The surface this binder covered, on a bacterial cupin domain-containing protein, was a face of β-strands with greasy side chains in the middle, charged ones around the rim and a tryptophan on a neighbouring loop. An 80-residue minibinder laid its second and third helices across it. Every structure and outcome here was computed, and none came from an experiment.

The target sequence: SDGIEMKYLWDAETFLLRCQPGAIIPPHGHDLTEHLIVVSGDLLIDDMAFAVGDYHTMPPGTRHDNARTRGGCILFVQSRA

The starting binder: MRARRALGRNARSRRRRLFRRIMRQIRKFLERAAEERIREIRKTLPPEEAEEAIKELREEAEKTLEDLEKELEKELEEEA

Modelled complex:
């Protein structure tokens, strides 16, 4: 939402997120595993910190309550099996 | 001066290697998604039509990767 820009890349399940410093990334539900790569910047999910190049998966039906960035970030996201 | 230049070059080199690794990962994810779609296309279309659709799908995926790499590379250079 605020400070977050989404761009679909190839299909509705593959997109880039550009997040301004301090942005809070809202949780969203999905039926497939969500794959996330930190392309630039930093990402905090709950108490776990992710840096450039880090890869993270979120199981189907899960929501991350506290996904945010301190300095801003670019994320590649794909939902698939 | 030489030491400072070497430190700057090392940082740019490290950033470029990391960027290439990230792009390789993104390519793998797109290739896996494409493979799944290709299997579905072959199940649902006659062979001639399937191969035409697969060719278009692969071209679209490659174009997407090229455009993304260009866009992201430009952003990372601006951060340096």
């Amino acid at each position: 939402s605020d400070g977050i820009e989404m761009k679909y890349l190839w299909d509705a399940e593959t997109f880039l997120l550009r997040c301004q410093p301090g942005a809070i990334i809202p949780p969203h539900g999905h039926d497939l595993t969500e794959h996330l790569i930190v392309v630039s910047g930093d990402l905090l999910i709950d108490d776990m910190a992710f840096a450039v190049g880090d890869y993270h998966t979120m199981p189907p039906g899960t929501r991350h309550d506290n996904a945010r960035t301190r300095g801003g970030c670019i994320l590649f996201v794909q939902s698939r099996a | 001066m030489r030491a400072r230049r070497a430190l700057g070059r090392n940082a740019r080199s490290r950033r470029r290697r990391l960027f290439r690794r990230i792009m390789r990962q993104i390519r793998k994810f797109l290739e896996r998604a494409a493979e799944e779609r290709i299997r579905e296309i072959r199940k649902t279309l006659p062979p001639e039509e399937a191969e035409e659709a697969i060719k278009e799908l692969r071209e679209e995926a490659e174009k997407t990767l090229e455009d993304l790499e260009k866009e992201l590379e430009k952003e990372l250079e601006e951060e340096a």

Each mutant was built on the template, meaning the best design up to that point, and compared with it.

The first mutant was Leu30→Thr + Arg37→Val. In the binder's second helix, Leu30 rested on the target's loop tryptophan, Trp10, while Arg37 only grazed Trp10 and Asp11. The pair was predicted to weaken binding greatly. Thr30 still reached the tryptophan, but Val37 had no lasting contact. Shorter side chains may have covered the loop less well, though the two effects could not be separated.

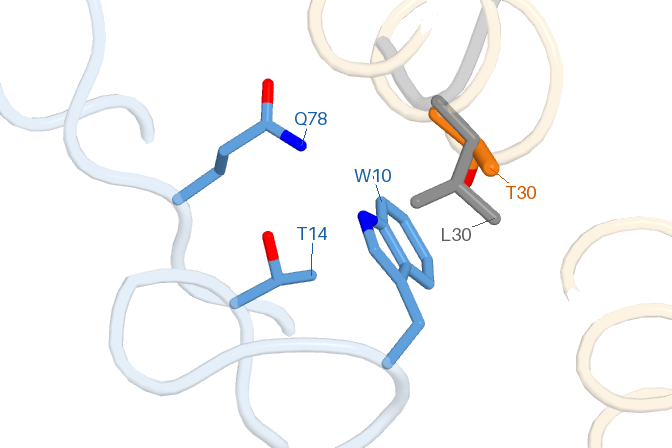
Leu30→Thr beside the target's Trp10, Thr14 and Gln78, with the old side chain gray, the new one orange and target residues blue. These views use one predicted model apiece and draw its polar contacts as dashes; the description keeps to bonds found in a majority of the models.

Leu68→Ile + Leu72→Glu altered the third helix, where Leu68 touched the target's Leu9 and Leu16, and Leu72 its Val39 and Ile74. Predicted binding hardly changed, and the template stayed. Ile68 kept Leu16, Glu72 found no stable partner, and salt bridges to the target's Lys7 and Arg18 disappeared. New packing by the binder's Gln25 and Leu30 may have made up the difference.

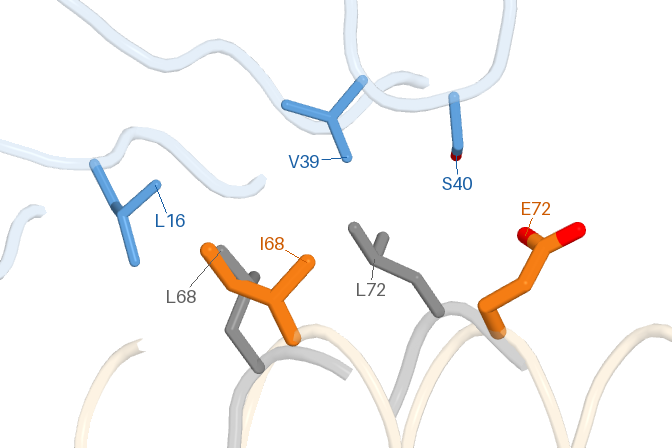
Leu68→Ile + Leu72→Glu near the target's Leu16, Val39 and Ser40, with the old binder laid onto the new pose.

Phe29→Asn replaced a second-helix ring that lay against the target's His35, Ile37, Tyr55, Phe76, Gln78 and Arg80. It was predicted to improve binding, and this mutant became the template. Asn29 still touched Phe76, but also hydrogen-bonded to Tyr55 and Arg80 and made a backbone hydrogen bond with Gln78. Much of this patch was polar, so a small amide probably satisfied groups that a ring could only cover.

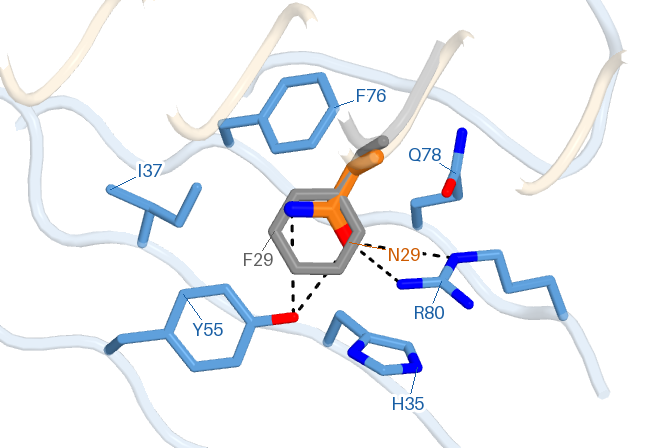
Phe29→Asn among the target's His35, Ile37, Tyr55, Phe76, Gln78 and Arg80.

In Gln25→Leu + Ile26→Met, the binder's glutamine had been brushing the target's Ile37, Gly53 and Tyr55, and its isoleucine sat on Phe76. The modelled interaction got much weaker. No reliable pose emerged, so neither the new contacts nor the responsible replacement could be identified.

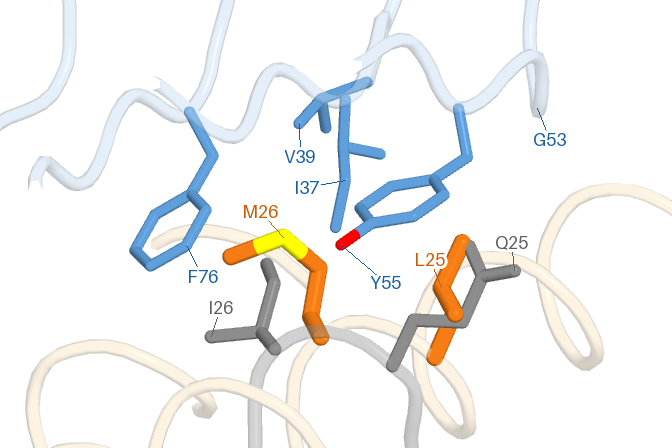
Gln25→Leu + Ile26→Met with the target's Ile37, Val39, Gly53, Tyr55 and Phe76.

Further back along the second helix, Leu18→Phe enlarged a side chain that leaned on the target's loop residue Val52. This was predicted to impair binding. Phe18 made no consistent contact with the target, suggesting that the flat, stiff ring could not settle where leucine had.

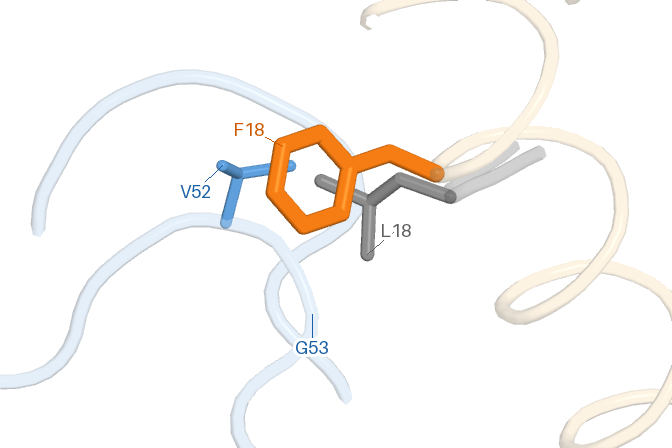
Leu18→Phe next to the target's Val52 and Gly53.

Asn29→Trp exchanged the amide bonded to the target's Tyr55, Gln78 and Arg80 for a large aromatic. Binding was predicted to weaken sharply. Trp29 spread over the target's His35, Leu36, Ile37, Tyr55 and Phe76, but the hydrogen bonds were gone. As with phenylalanine, broad coverage seemed to be worth less here than polar pairing.

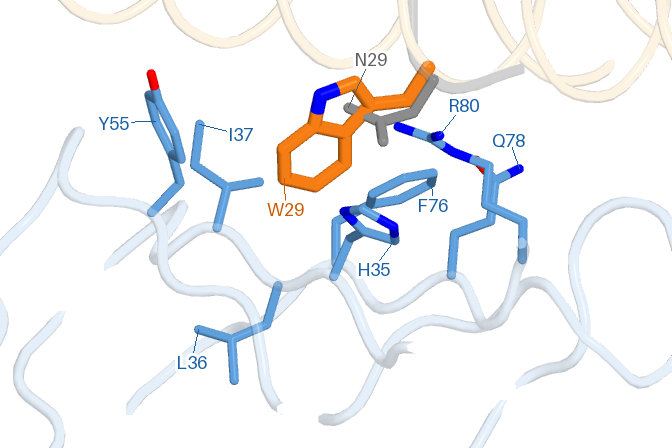
Asn29→Trp amid the target's His35, Ile37, Tyr55, Phe76, Gln78 and Arg80.

Leu68→Glu put a charge where the binder met the target's Leu9 and Leu16. The modelled interaction became far weaker, and the binder could not be placed with confidence. A likely cause was the cost of stripping water from a carboxylate to bury it among leucines.

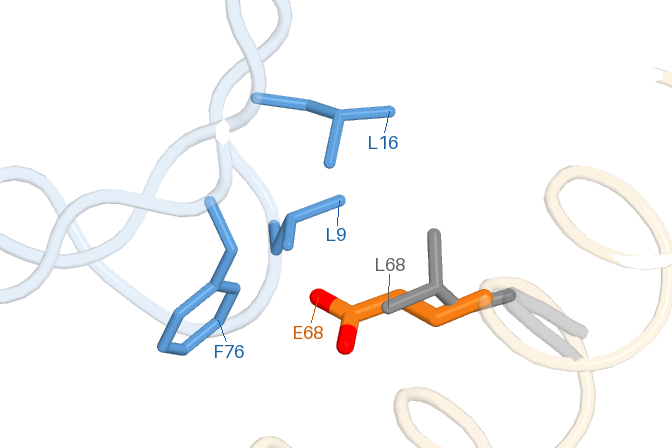
Leu68→Glu near the target's Leu9, Leu16 and Phe76, with the mutant laid onto the template's pose.

Glu36→Leu + Glu75→Gln removed two acids from the binder. Glu36 had touched the target's Ala81 and hydrogen-bonded to its backbone, while Glu75 formed a salt bridge with its Arg18. Predicted binding stayed about level, and neither replacement was kept. Leu36 barely reached the target, and Gln75 hydrogen-bonded to its Ser40. These rim interactions looked exchangeable, perhaps because water competed for them.

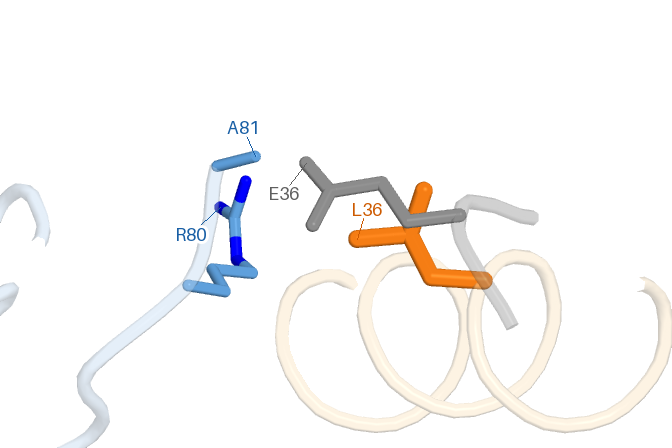
Glu36→Leu by the target's Arg80 and Ala81.

Leu57→Met changed a third-helix residue that bordered the target's Trp10. The modelled interaction was essentially unchanged, so leucine remained. Met57 lay against the same ring, although the binder's Ala34 lost touch with it and Asn29 lost its backbone bond to the target's Gln78. Either flexible hydrophobic side chain apparently served.

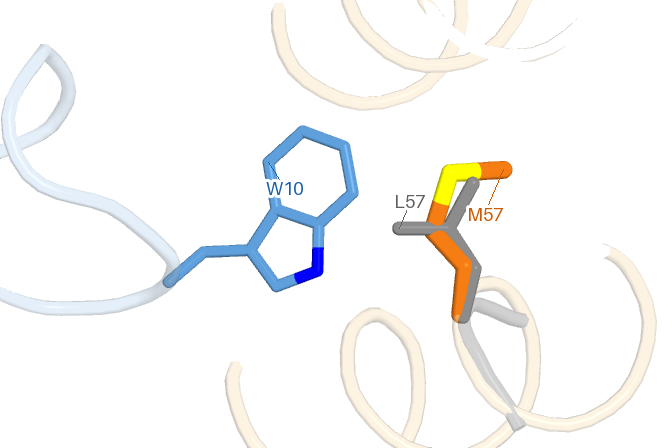
Leu57→Met against the target's Trp10.

Leu30→Ile + Arg37→Met came next. Both old residues touched the target's Trp10, and in this template Arg37 also formed a salt bridge with its Asp11. The combination was predicted to impair binding severely. Ile30 reached the target's Phe76 as well as Trp10, while Met37 kept the tryptophan but could not pair with Asp11. The binder's Asn29 and Glu36 also lost hydrogen bonds involving backbone atoms. Arginine had now been removed in two poor mutants, making it a suspect, though never a lone one.

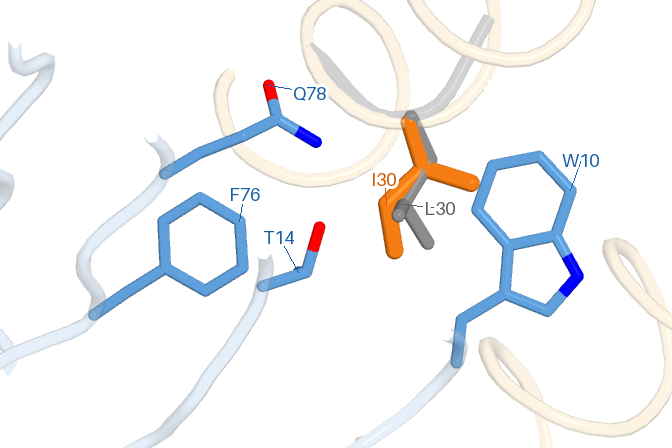
Leu30→Ile with the target's Trp10, Thr14, Phe76 and Gln78.

Gln25→Arg + Leu76→Met involved two binder residues with only glancing contacts, Gln25 near the target's Ile37, Gly53 and Tyr55, and Leu76 near its Val39 and Ser40. No appreciable change in binding was predicted, and the template stood. Arg25 lay on Tyr55 and hydrogen-bonded to the backbone of Gly53, while Met76 stayed peripheral. The binder's Asn29 lost its bonds to the target's Tyr55 and Gln78, so gains and losses may have cancelled.

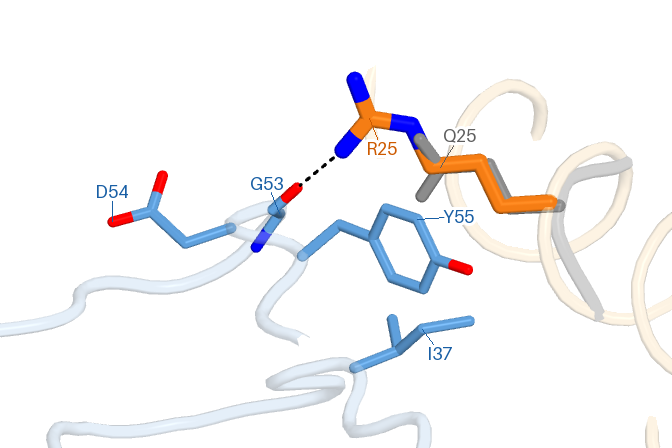
Gln25→Arg near the target's Ile37, Gly53, Asp54 and Tyr55.

In Leu30→Ile + Arg32→Pro, the binder's leucine had rested on the target's Trp10, and its arginine had pressed against the target's Arg80, positive charge beside positive charge. The pair was predicted to strengthen binding, and both replacements joined Asn29 in the template. Ile30 spanned the target's Leu9, Trp10 and Phe76, while Pro32 scarcely met Arg80. The binder's Gln25 settled onto the target's Ile37 and Tyr55, and Asn29 traded its hydrogen bond to Arg80 for one to Gln78. Relief of repulsion and wider packing were both plausible reasons. Proline usually strains a helix, and its own contribution was not isolated.

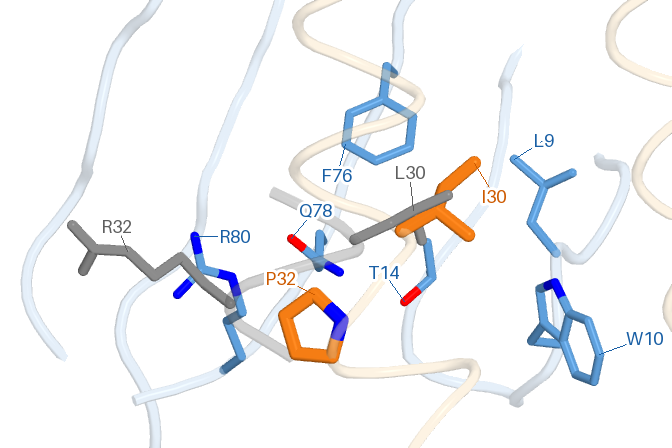
Leu30→Ile + Arg32→Pro with the target's Leu9, Trp10, Phe76, Gln78 and Arg80.

Arg58→Ala + Leu68→Tyr returned to the third helix, where Arg58 lay against the target's Trp10 and Leu68 now sat on its Leu16, Val39 and Ile74. The modelled interaction got considerably weaker. Ala58 no longer reached the target. Tyr68 touched the target's Lys7, Leu16 and Phe76 and hydrogen-bonded to the backbone of Lys7 and Leu16, but left Val39 and Ile74. Those new bonds presumably could not repay the disturbed hydrophobic packing, the thinner cover on Trp10, or both.

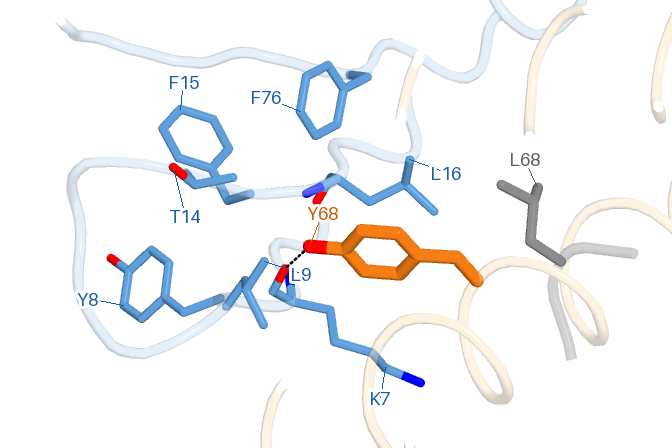
Leu68→Tyr beside the target's Lys7, Leu9, Leu16 and Phe76.

Ile30→Leu + Leu68→Asp restored the original residue where the binder touched the target's Leu9, Trp10 and Phe76, and put an acid where it touched Leu16, Val39 and Ile74. Binding was predicted to weaken drastically, with no dependable pose. Aspartate was the likelier cause, since earlier templates had managed with Leu30 and glutamate alone at position 68 had done similar damage.

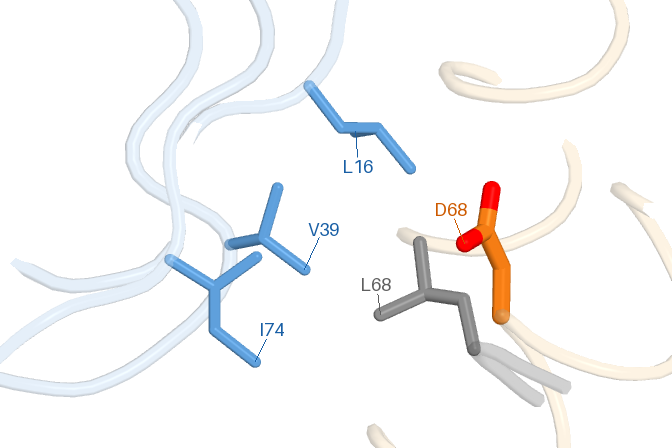
Leu68→Asp near the target's Leu16, Val39 and Ile74, with the mutant laid onto the template's pose.

Ile22→Trp added bulk to the second helix where it fitted against the target's Val39 and Gly53. This was predicted to impair binding heavily, and the complex had no trustworthy arrangement. Glycine lets a helix approach closely, and there was probably no room for tryptophan in so shallow a spot.

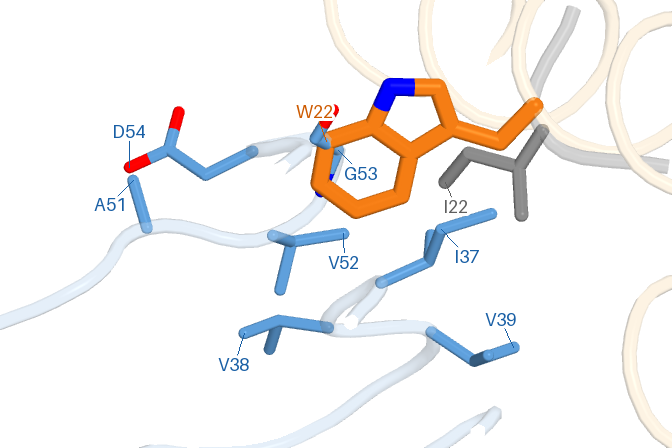
Ile22→Trp by the target's Ile37, Val39, Val52 and Gly53, with the mutant laid onto the template's pose.

One turn along, Ile26→Tyr replaced a binder residue seated on the target's Phe76. The modelled interaction weakened greatly, again without a credible pose. Together with the earlier mutant carrying Met26, this hinted that the site suited a compact, branched side chain better than a longer one.

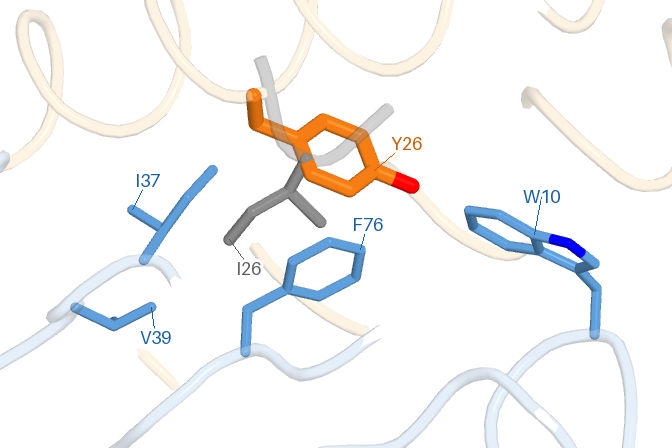
Ile26→Tyr with the target's Trp10, Ile37, Val39 and Phe76.

Ala33→Val + Ala34→Lys enlarged two small binder residues. Ala33 skimmed the target's Trp10, Asp11, Thr14 and Gln78, and Ala34 nestled against Trp10. Weaker binding was predicted. Val33 made only faint contacts, Lys34 made none that lasted, and the binder's Arg37 lost a hydrogen bond to the Trp10 backbone. The alanines may have allowed the helix to sit close to the loop.

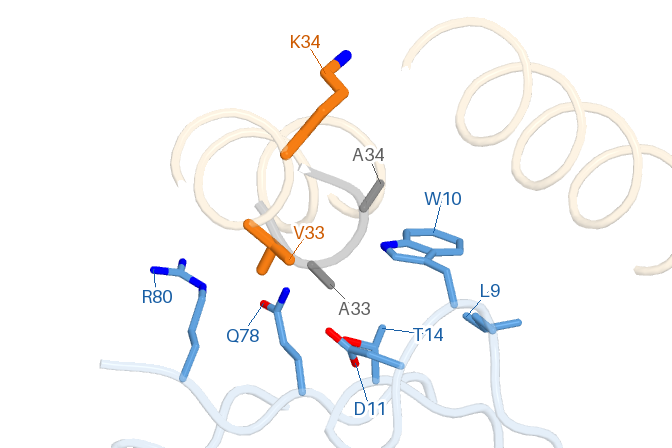
Ala33→Val + Ala34→Lys around the target's Trp10, Asp11, Thr14 and Gln78.

In Gln25→Leu + Ala61→Val, the binder's glutamine had lain on the target's Ile37 and Tyr55, and its third-helix alanine on Trp10. These replacements were predicted to weaken binding substantially. Leu25 kept only Ile37, and Val61 still touched Trp10. The binder's Asn29 shifted toward the target's His35 and Arg80, losing its Phe76 contact and a hydrogen bond to Gln78. Both mutants with Leu25 fared badly, but each had a second replacement, and crowding by Val61 was also possible.

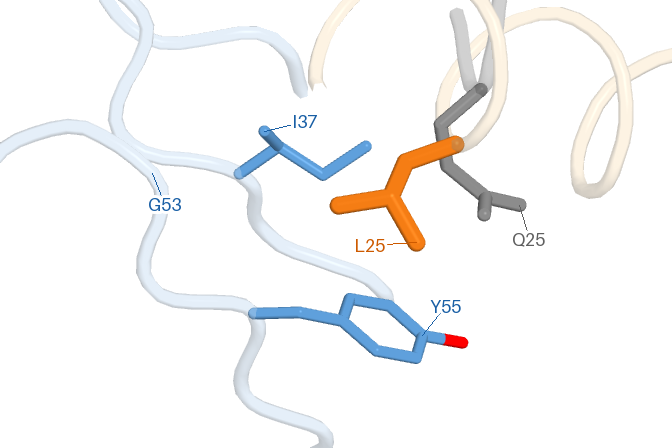
Gln25→Leu beside the target's Ile37, Gly53 and Tyr55.

The best design overall was therefore the template carrying Phe29→Asn + Leu30→Ile + Arg32→Pro. Its interface was modelled with confidence, and it was predicted to bind far better than the starting design.

Its sequence: MRARRALGRNARSRRRRLFRRIMRQIRKNIEPAAEERIREIRKTLPPEEAEEAIKELREEAEKTLEDLEKELEKELEEEA

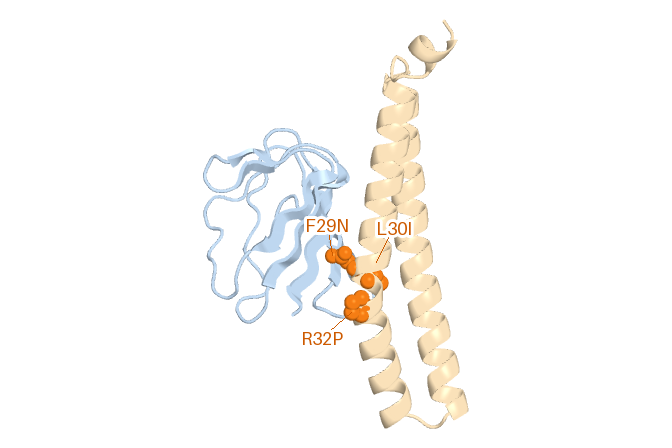
The whole final complex, with the target pale blue, the binder pale orange and the side chains that differ from the start as orange spheres.

Across the target's greasy strands, the predictions favored modestly sized aliphatic side chains from the binder: Ile22 over Val39 and Gly53, Ile26 over Phe76, and Leu68 over Leu16, Val39 and Ile74, with Leu18 on the adjoining loop's Val52. Aromatics at binder positions 18, 22 and 26 were disfavored, as was acid at 68, where tyrosine also did poorly in a double mutant. The polar patch around the target's Tyr55 and Gln78 preferred a small hydrogen-bonding residue, the binder's Asn29, to either ring tried.

Around the target's Trp10, the favored design offered a cradle of Ile30, small alanines at 34 and 61, Ile38, Leu57, and arginines at 37 and 58. With evidence mostly from paired replacements, the predictions tentatively favored keeping those alanines small and those arginines in place, keeping binder position 25 polar, and avoiding a positive charge at 32, opposite the target's Arg80. There was more freedom at binder positions 36, 72, 75 and 76, where contacts could be traded with little predicted effect on binding.